Researcher: The target is the crossover junction endodeoxyribonuclease RuvC, with this sequence: MRILGIDPGYAIMGYGVLDYNGNRFKTVGYGSVETEAGLPMPERLKLLYDGLTEIIQKYEPDEVSIEELFFNRNVTTAIGVGEARGVAMLACVEGGLVVSEYTPMQIKQALVGYGKAEKAQVQMMVKTILNLPEVPKPDDTADAVAAAICHAHSRNARGLGR

The starting minibinder is: QFSEENEKEYTELMKKIKELIEKYNNEILEEFLELAKEEYEEVKTDEELKELISFIKYFLKYIIIILKENQ

Structure prediction before any mutation:
């Protein structure tokens, strides 16, 4: 089955699309939707919505994984990320997709084997698990792919994947 | 101060990685070996060593599968 991972952000929204057969991953595609600084937030949010809608139509994922918002950040940044996240969720629901959410600690645990992993360790494991020649760039893309891997492992533990 | 058991486990895991490098000559293995050595240099507590051991075990789980299927 096909998983879409999303790292929500209003400047850069990372995405990764993986096929998972219960044993192995196959990378289908990854990238980012980027919006220019200086655009009004409503226009940036529409660009994110439209971009994600196109990704959903192109790849036809079965399930979606999104990183859960963690509230120990700057308030202004958190509001913008929350708005981008809401737009991403709306696009997924309109695409008929069920959205699963994972904390940064859950993603790190699933990728590295413990919840306090450093970014370099997560990125090494993304490269290893997917057998890629390079870590996906930008970092937002790598994070989205990591969220997709986390979902694949977590859905098995919840009995979703059988 | 690290427990003897954890230091022995780290040493055995690193030896296994070196053996895999010799057998498969894979770039990811070599990059991981360097990363693991650098992180070991920064380990200060036994808990940090156990975390590094977990990371190495998790890496080995995936890389062995990939190496056998691709080679």

Modeller: All structures and binding effects here are inferred by computation, not observed.

Researcher: What does N70L do to the binder?

Modeller: It ranks lower than the starting design. Position 70, at the end of helix 3, only grazes the target's N131 with either side chain. Leucine may simply be too greasy for this polar edge, though the contacts give no clear reason.

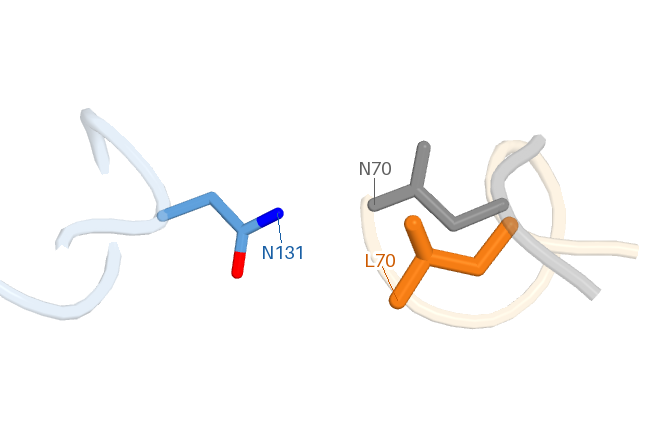
N70L beside the target's N131, with the old side chain gray, the new one orange and target residues blue. Each close-up shows one of several predicted models, with close polar atoms joined by dashes; the text goes by what most predictions agree on, which may be fewer bonds.

Researcher: What about F59V, further back along helix 3?

Modeller: It is predicted to impair binding severely. The binder's F59 rests against the target's M125 and T128, and with valine the model cannot place the binder reliably. A short, branched side chain probably leaves the ring's space unfilled.

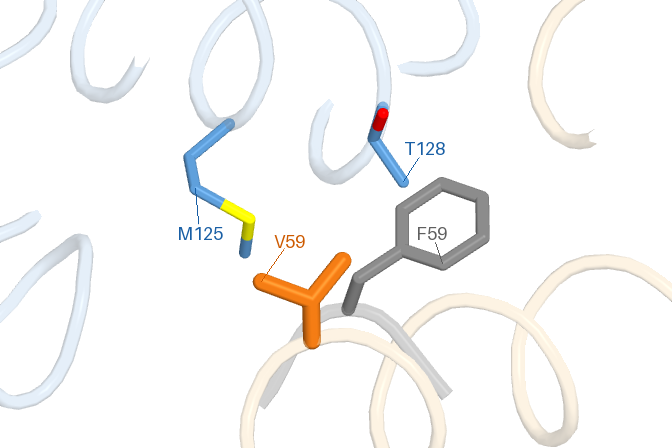
F59V with the target's M125 and T128.

Researcher: And E31Y, in helix 2?

Modeller: That candidate is far less likely to bind, by the model. The binder's E31 forms a salt bridge with the target's K127. Tyrosine removes the negative charge and adds bulk, and no dependable bound arrangement emerges.

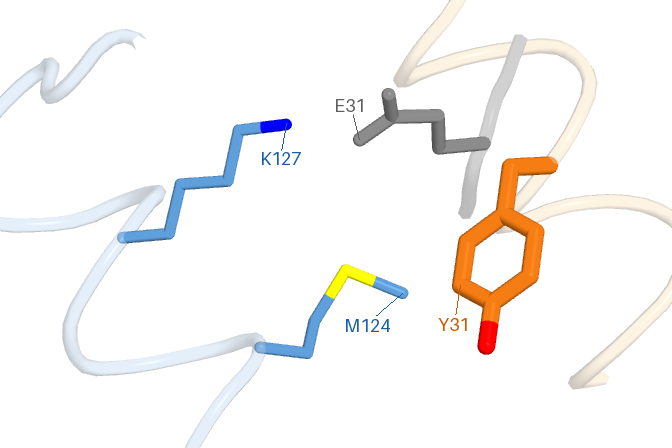
E31Y with the target's M124 and K127.

Researcher: How does E31M compare?

Modeller: It also ranks below the starting design, though less drastically, and its placement is again uncertain. Methionine is flexible and closer to glutamate in size, but cannot pair with the target's K127. Both results suggest that the charge matters.

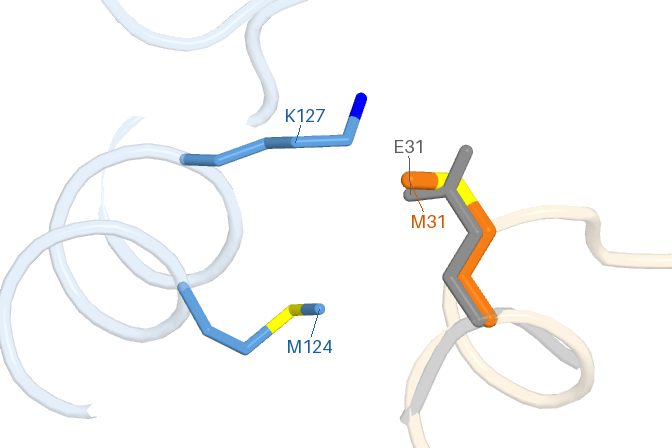
E31M with the target's M124 and K127.

Researcher: What happens with F59Y?

Modeller: The change is predicted to be highly damaging, and the model finds no trustworthy complex. Tyrosine keeps the ring but adds a hydroxyl, which may be hard to accommodate where phenylalanine meets the target's M125 and T128.

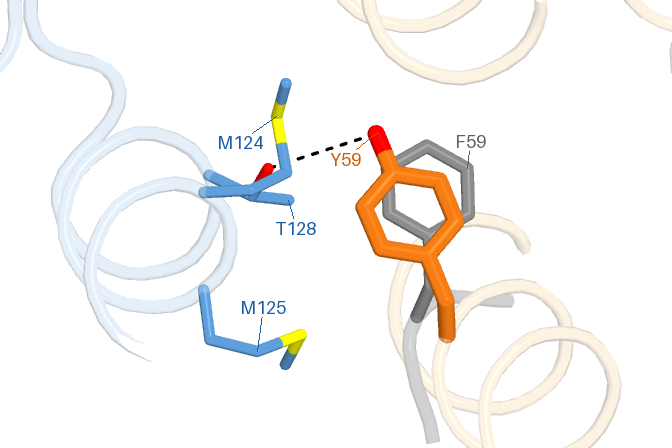
F59Y with the target's M124, M125 and T128.

Researcher: What does the model make of E39D?

Modeller: It is predicted to be tolerated, without gain. The binder's E39, in helix 2, lies against the target's Q121 and hydrogen-bonds to it, close to the like charge of the target's E118. The shorter aspartate loses the packing but keeps both the hydrogen bond and the nearby like charge. Glutamate stays.

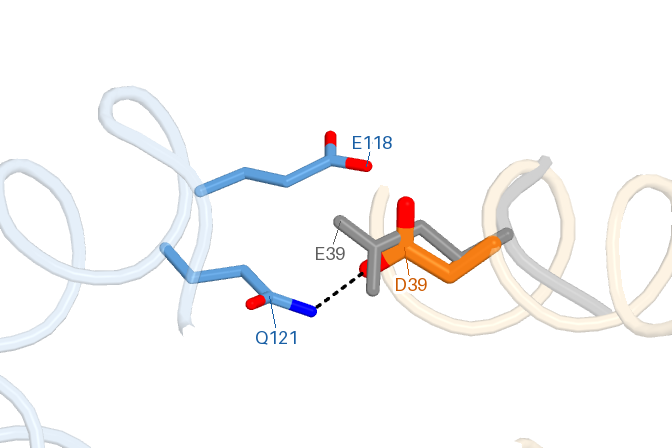
E39D with the target's E118 and Q121.

Researcher: And E51Q, in helix 3?

Modeller: The ranking hardly moves, so it is not kept. Glutamate and glutamine have similar shapes and both lean on the target's loop residue Y114, suggesting that this contact needs no charge.

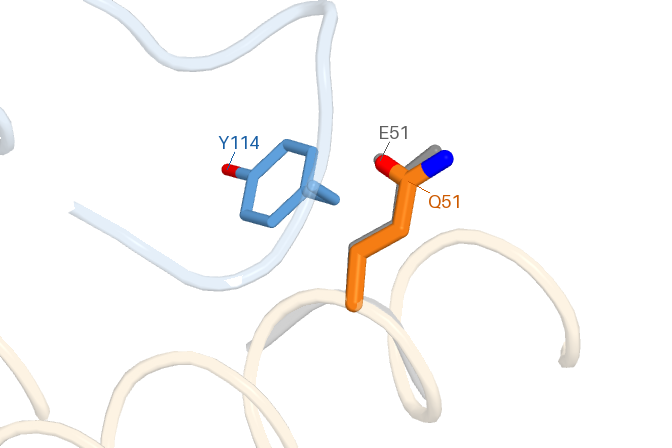
E51Q with the target's Y114.

Researcher: How does F55L fare?

Modeller: It is expected to reduce affinity sharply. The binder's F55, in helix 3, nestles among the target's V112, Q121, M124 and M125. With leucine, the binding position becomes uncertain. Being hydrophobic is apparently not enough, and the site may need a broad, flat ring.

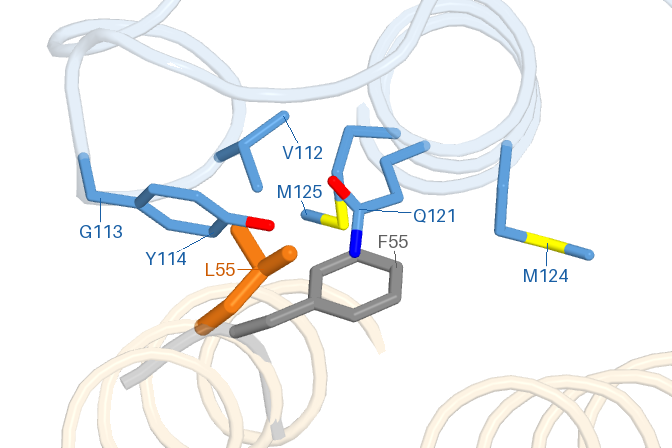
F55L laid onto the earlier design's pose, with the target's V112, G113, Y114, Q121, M124 and M125.

Researcher: What about I63V?

Modeller: Predicted binding is essentially unchanged. Valine is a methyl group smaller but still reaches the target's T128 from helix 3, while the binder's I28 loses touch with that threonine. The trim seems to cost little, and isoleucine stays.

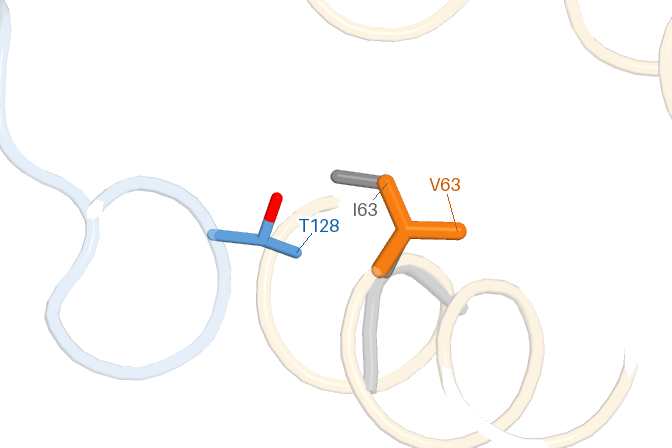
I63V with the target's T128.

Researcher: What does I28K do in helix 2?

Modeller: It ranks about level with the starting design and is not adopted. Isoleucine contacts the target's T128. Lysine stretches along the target's K127, T128 and N131, hydrogen-bonding to N131 and the backbone of L132. The extra contacts bring no predicted gain, perhaps because pinning down a flexible, well-hydrated side chain has its own cost.

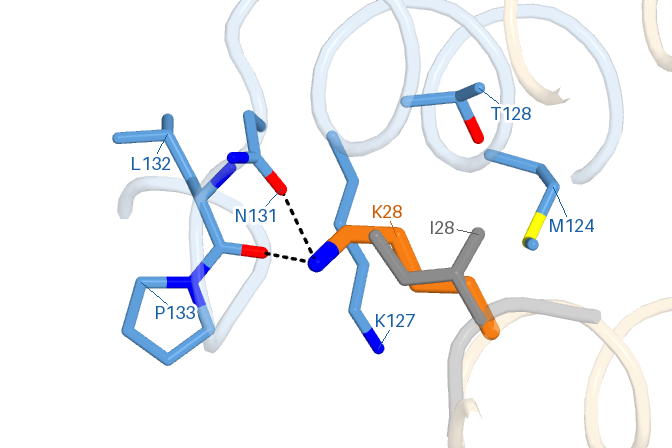
I28K with the target's M124, K127, T128, N131, L132 and P133.

Researcher: And F59S?

Modeller: That candidate ranks far lower, with no reliable placement on the target. Serine is small and polar, so it presumably cannot replace the nonpolar surface that phenylalanine offers the target's M125 and T128.

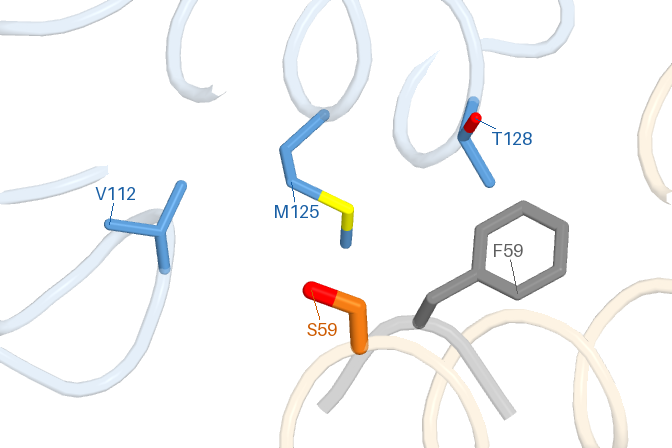
F59S with the target's V112, M125 and T128.

Researcher: What is the result for F55W?

Modeller: It is predicted to be tolerated, but no better. Tryptophan meets the same target residues, V112, Q121, M124 and M125, which supports the idea that an aromatic ring suits this site. The binder's E39 loses its hydrogen bond and packing with Q121, possibly offsetting any benefit of the larger ring. The starting design is still the best design so far.

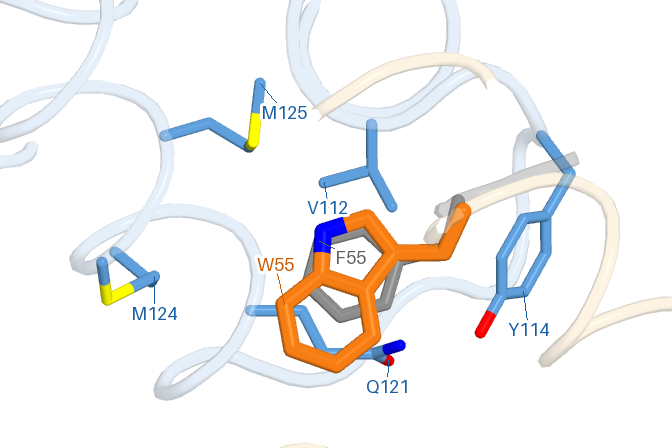
F55W with the target's V112, Y114, Q121, M124 and M125.

Researcher: What about L35M, in helix 2?

Modeller: It is predicted to improve binding greatly, and becomes the best design so far. Leucine touches only the target's M124, whereas the longer, unbranched methionine also reaches A120 and Q121, probably fitting that helix more closely. Other shifts may contribute: the binder's S54 gains a hydrogen bond to the backbone of the target's G113, and the binder's E39 is no longer close to the target's negatively charged E118.

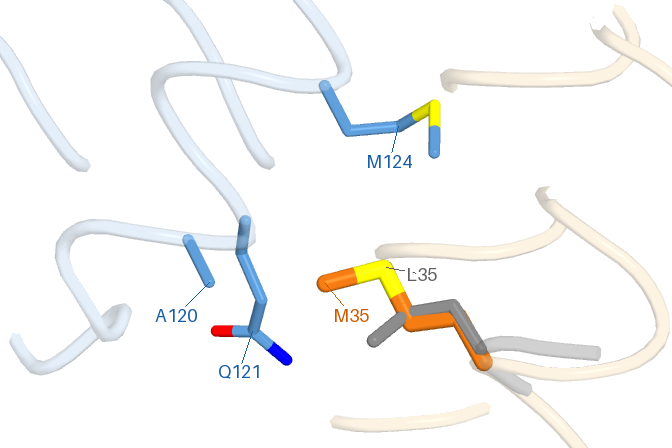
L35M with the target's A120, Q121 and M124.

Researcher: With M35 in place, what does F59V do?

Modeller: It ranks far below the best design so far. As before, replacing the ring that meets the target's M125 and T128 leaves the model unsure where the binder sits. Methionine at 35 does not appear to compensate.

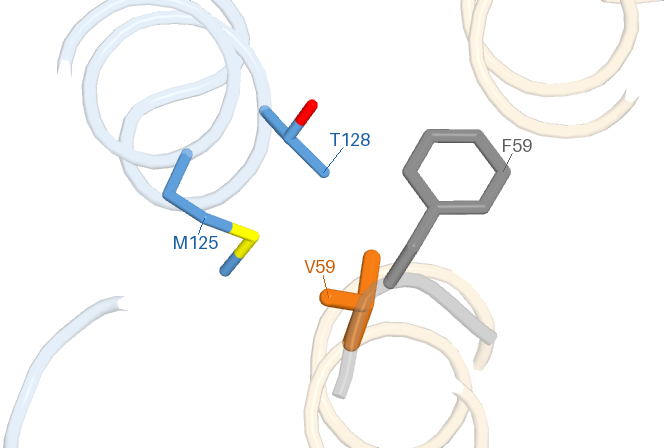
F59V with the target's M125 and T128.

Researcher: And I66V, late in helix 3?

Modeller: This change is expected to enhance affinity, and is carried forward alongside M35. Isoleucine and valine both contact the target's N131, so the contacts do not explain the gain. A smaller side chain may sit more comfortably beside that loop.

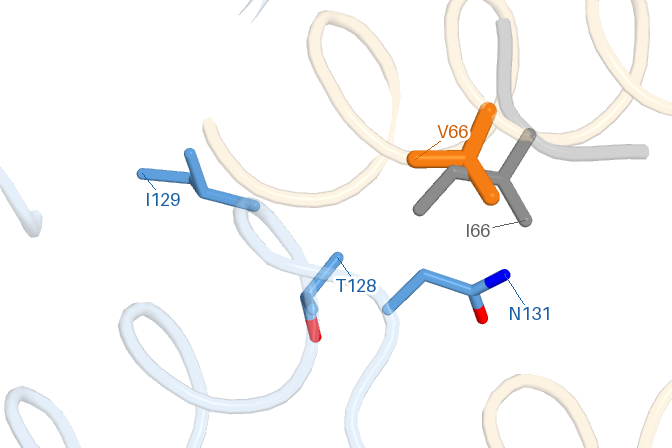
I66V with the target's T128, I129 and N131.

Researcher: How does Y58Q fare, in the middle of that helix?

Modeller: It is predicted to be advantageous, and joins M35 and V66 in the best design so far. Tyrosine lies along the target's L111, V112 and G113. Glutamine keeps L111 and V112, trades G113 for M125 and hydrogen-bonds to the backbone of A110. Tyrosine has such a bond in the starting design but lacks it just before this change. The slimmer, flexible amide may reach that backbone more easily.

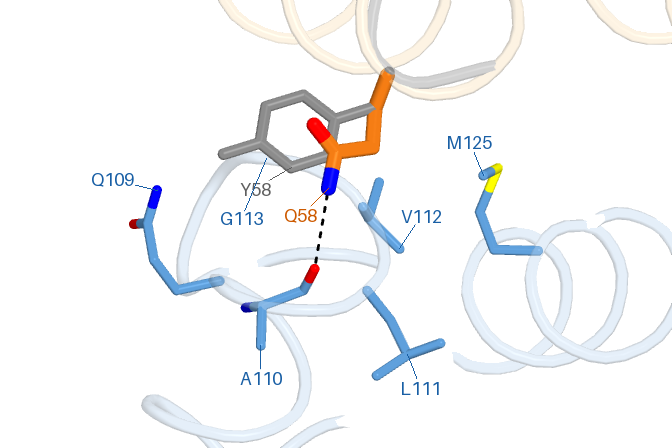
Y58Q with the target's Q109, A110, L111, V112, G113 and M125.

Researcher: What does F59Y do in this background?

Modeller: It makes the candidate much less likely to bind, by the model, and is dropped. This time tyrosine is placed against the target's M125 and T128, just like phenylalanine, while the binder's I28 loses contact with T128. So small a difference hardly explains the drop, but burying a hydroxyl without a partner could.

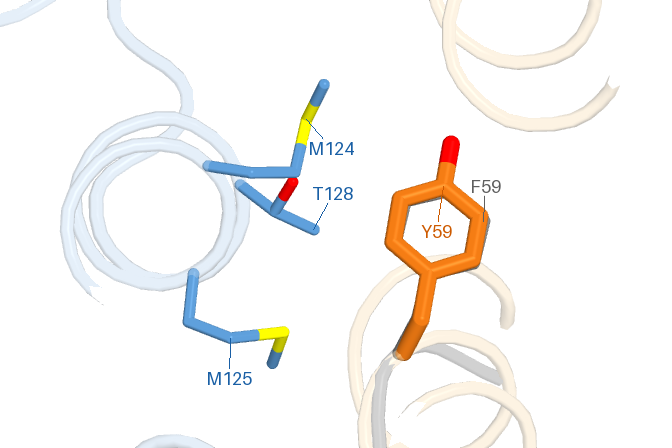
F59Y with the target's M124, M125 and T128.

Researcher: And F55N?

Modeller: It is predicted to impair binding heavily, and the complex can no longer be modelled with confidence. Small, polar asparagine is probably a poor substitute for the ring among the target's V112, Q121, M124 and M125.

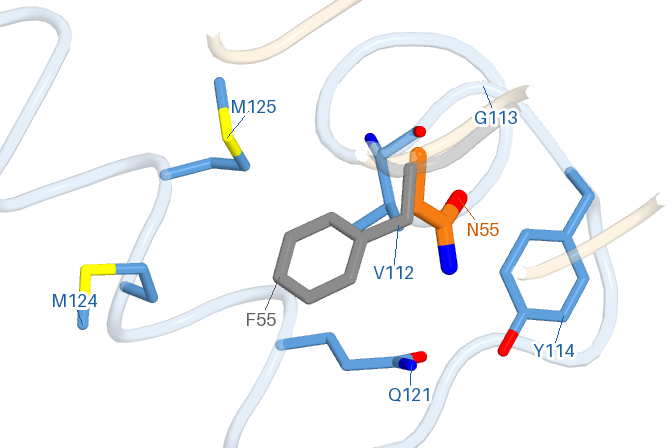
F55N laid onto the earlier design's pose, with the target's V112, G113, Y114, Q121, M124 and M125.

Researcher: Which design is best overall?

Modeller: The one combining L35M, I66V and Y58Q. It ranks far above the start and has a confidently predicted interface. Its sequence is: QFSEENEKEYTELMKKIKELIEKYNNEILEEFLEMAKEEYEEVKTDEELKELISFIKQFLKYIIIVLKENQ

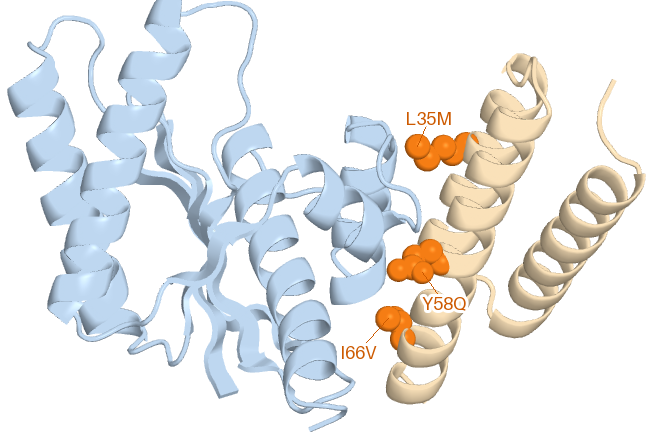
The whole final complex, with the target pale blue, the binder pale orange and the side chains that differ from the start as orange spheres.

Researcher: What does this target want from a binder?

Modeller: The predictions favor a nonpolar core against the target's V112, M124, M125 and T128. Binder position 55 needs an aromatic ring, either phenylalanine or tryptophan, and 59 does best with phenylalanine. Methionine at 35 extends the core toward the target's A120 and Q121.

Around that core, they favor glutamate at 31 to pair with the target's K127, glutamine at 58 to reach the A110 backbone, and a compact valine at 66 beside N131. The binder's F32, Y62 and E69 also contact the target, at M124, around H153 and at R24 respectively, but their importance is untested. Binder positions 28, 39, 51 and 63 each accept the alternative tried, without gain.

The predictions argue against smaller side chains at 55 or 59, a hydroxyl on the ring at 59, loss of the charge at 31, and leucine at 70.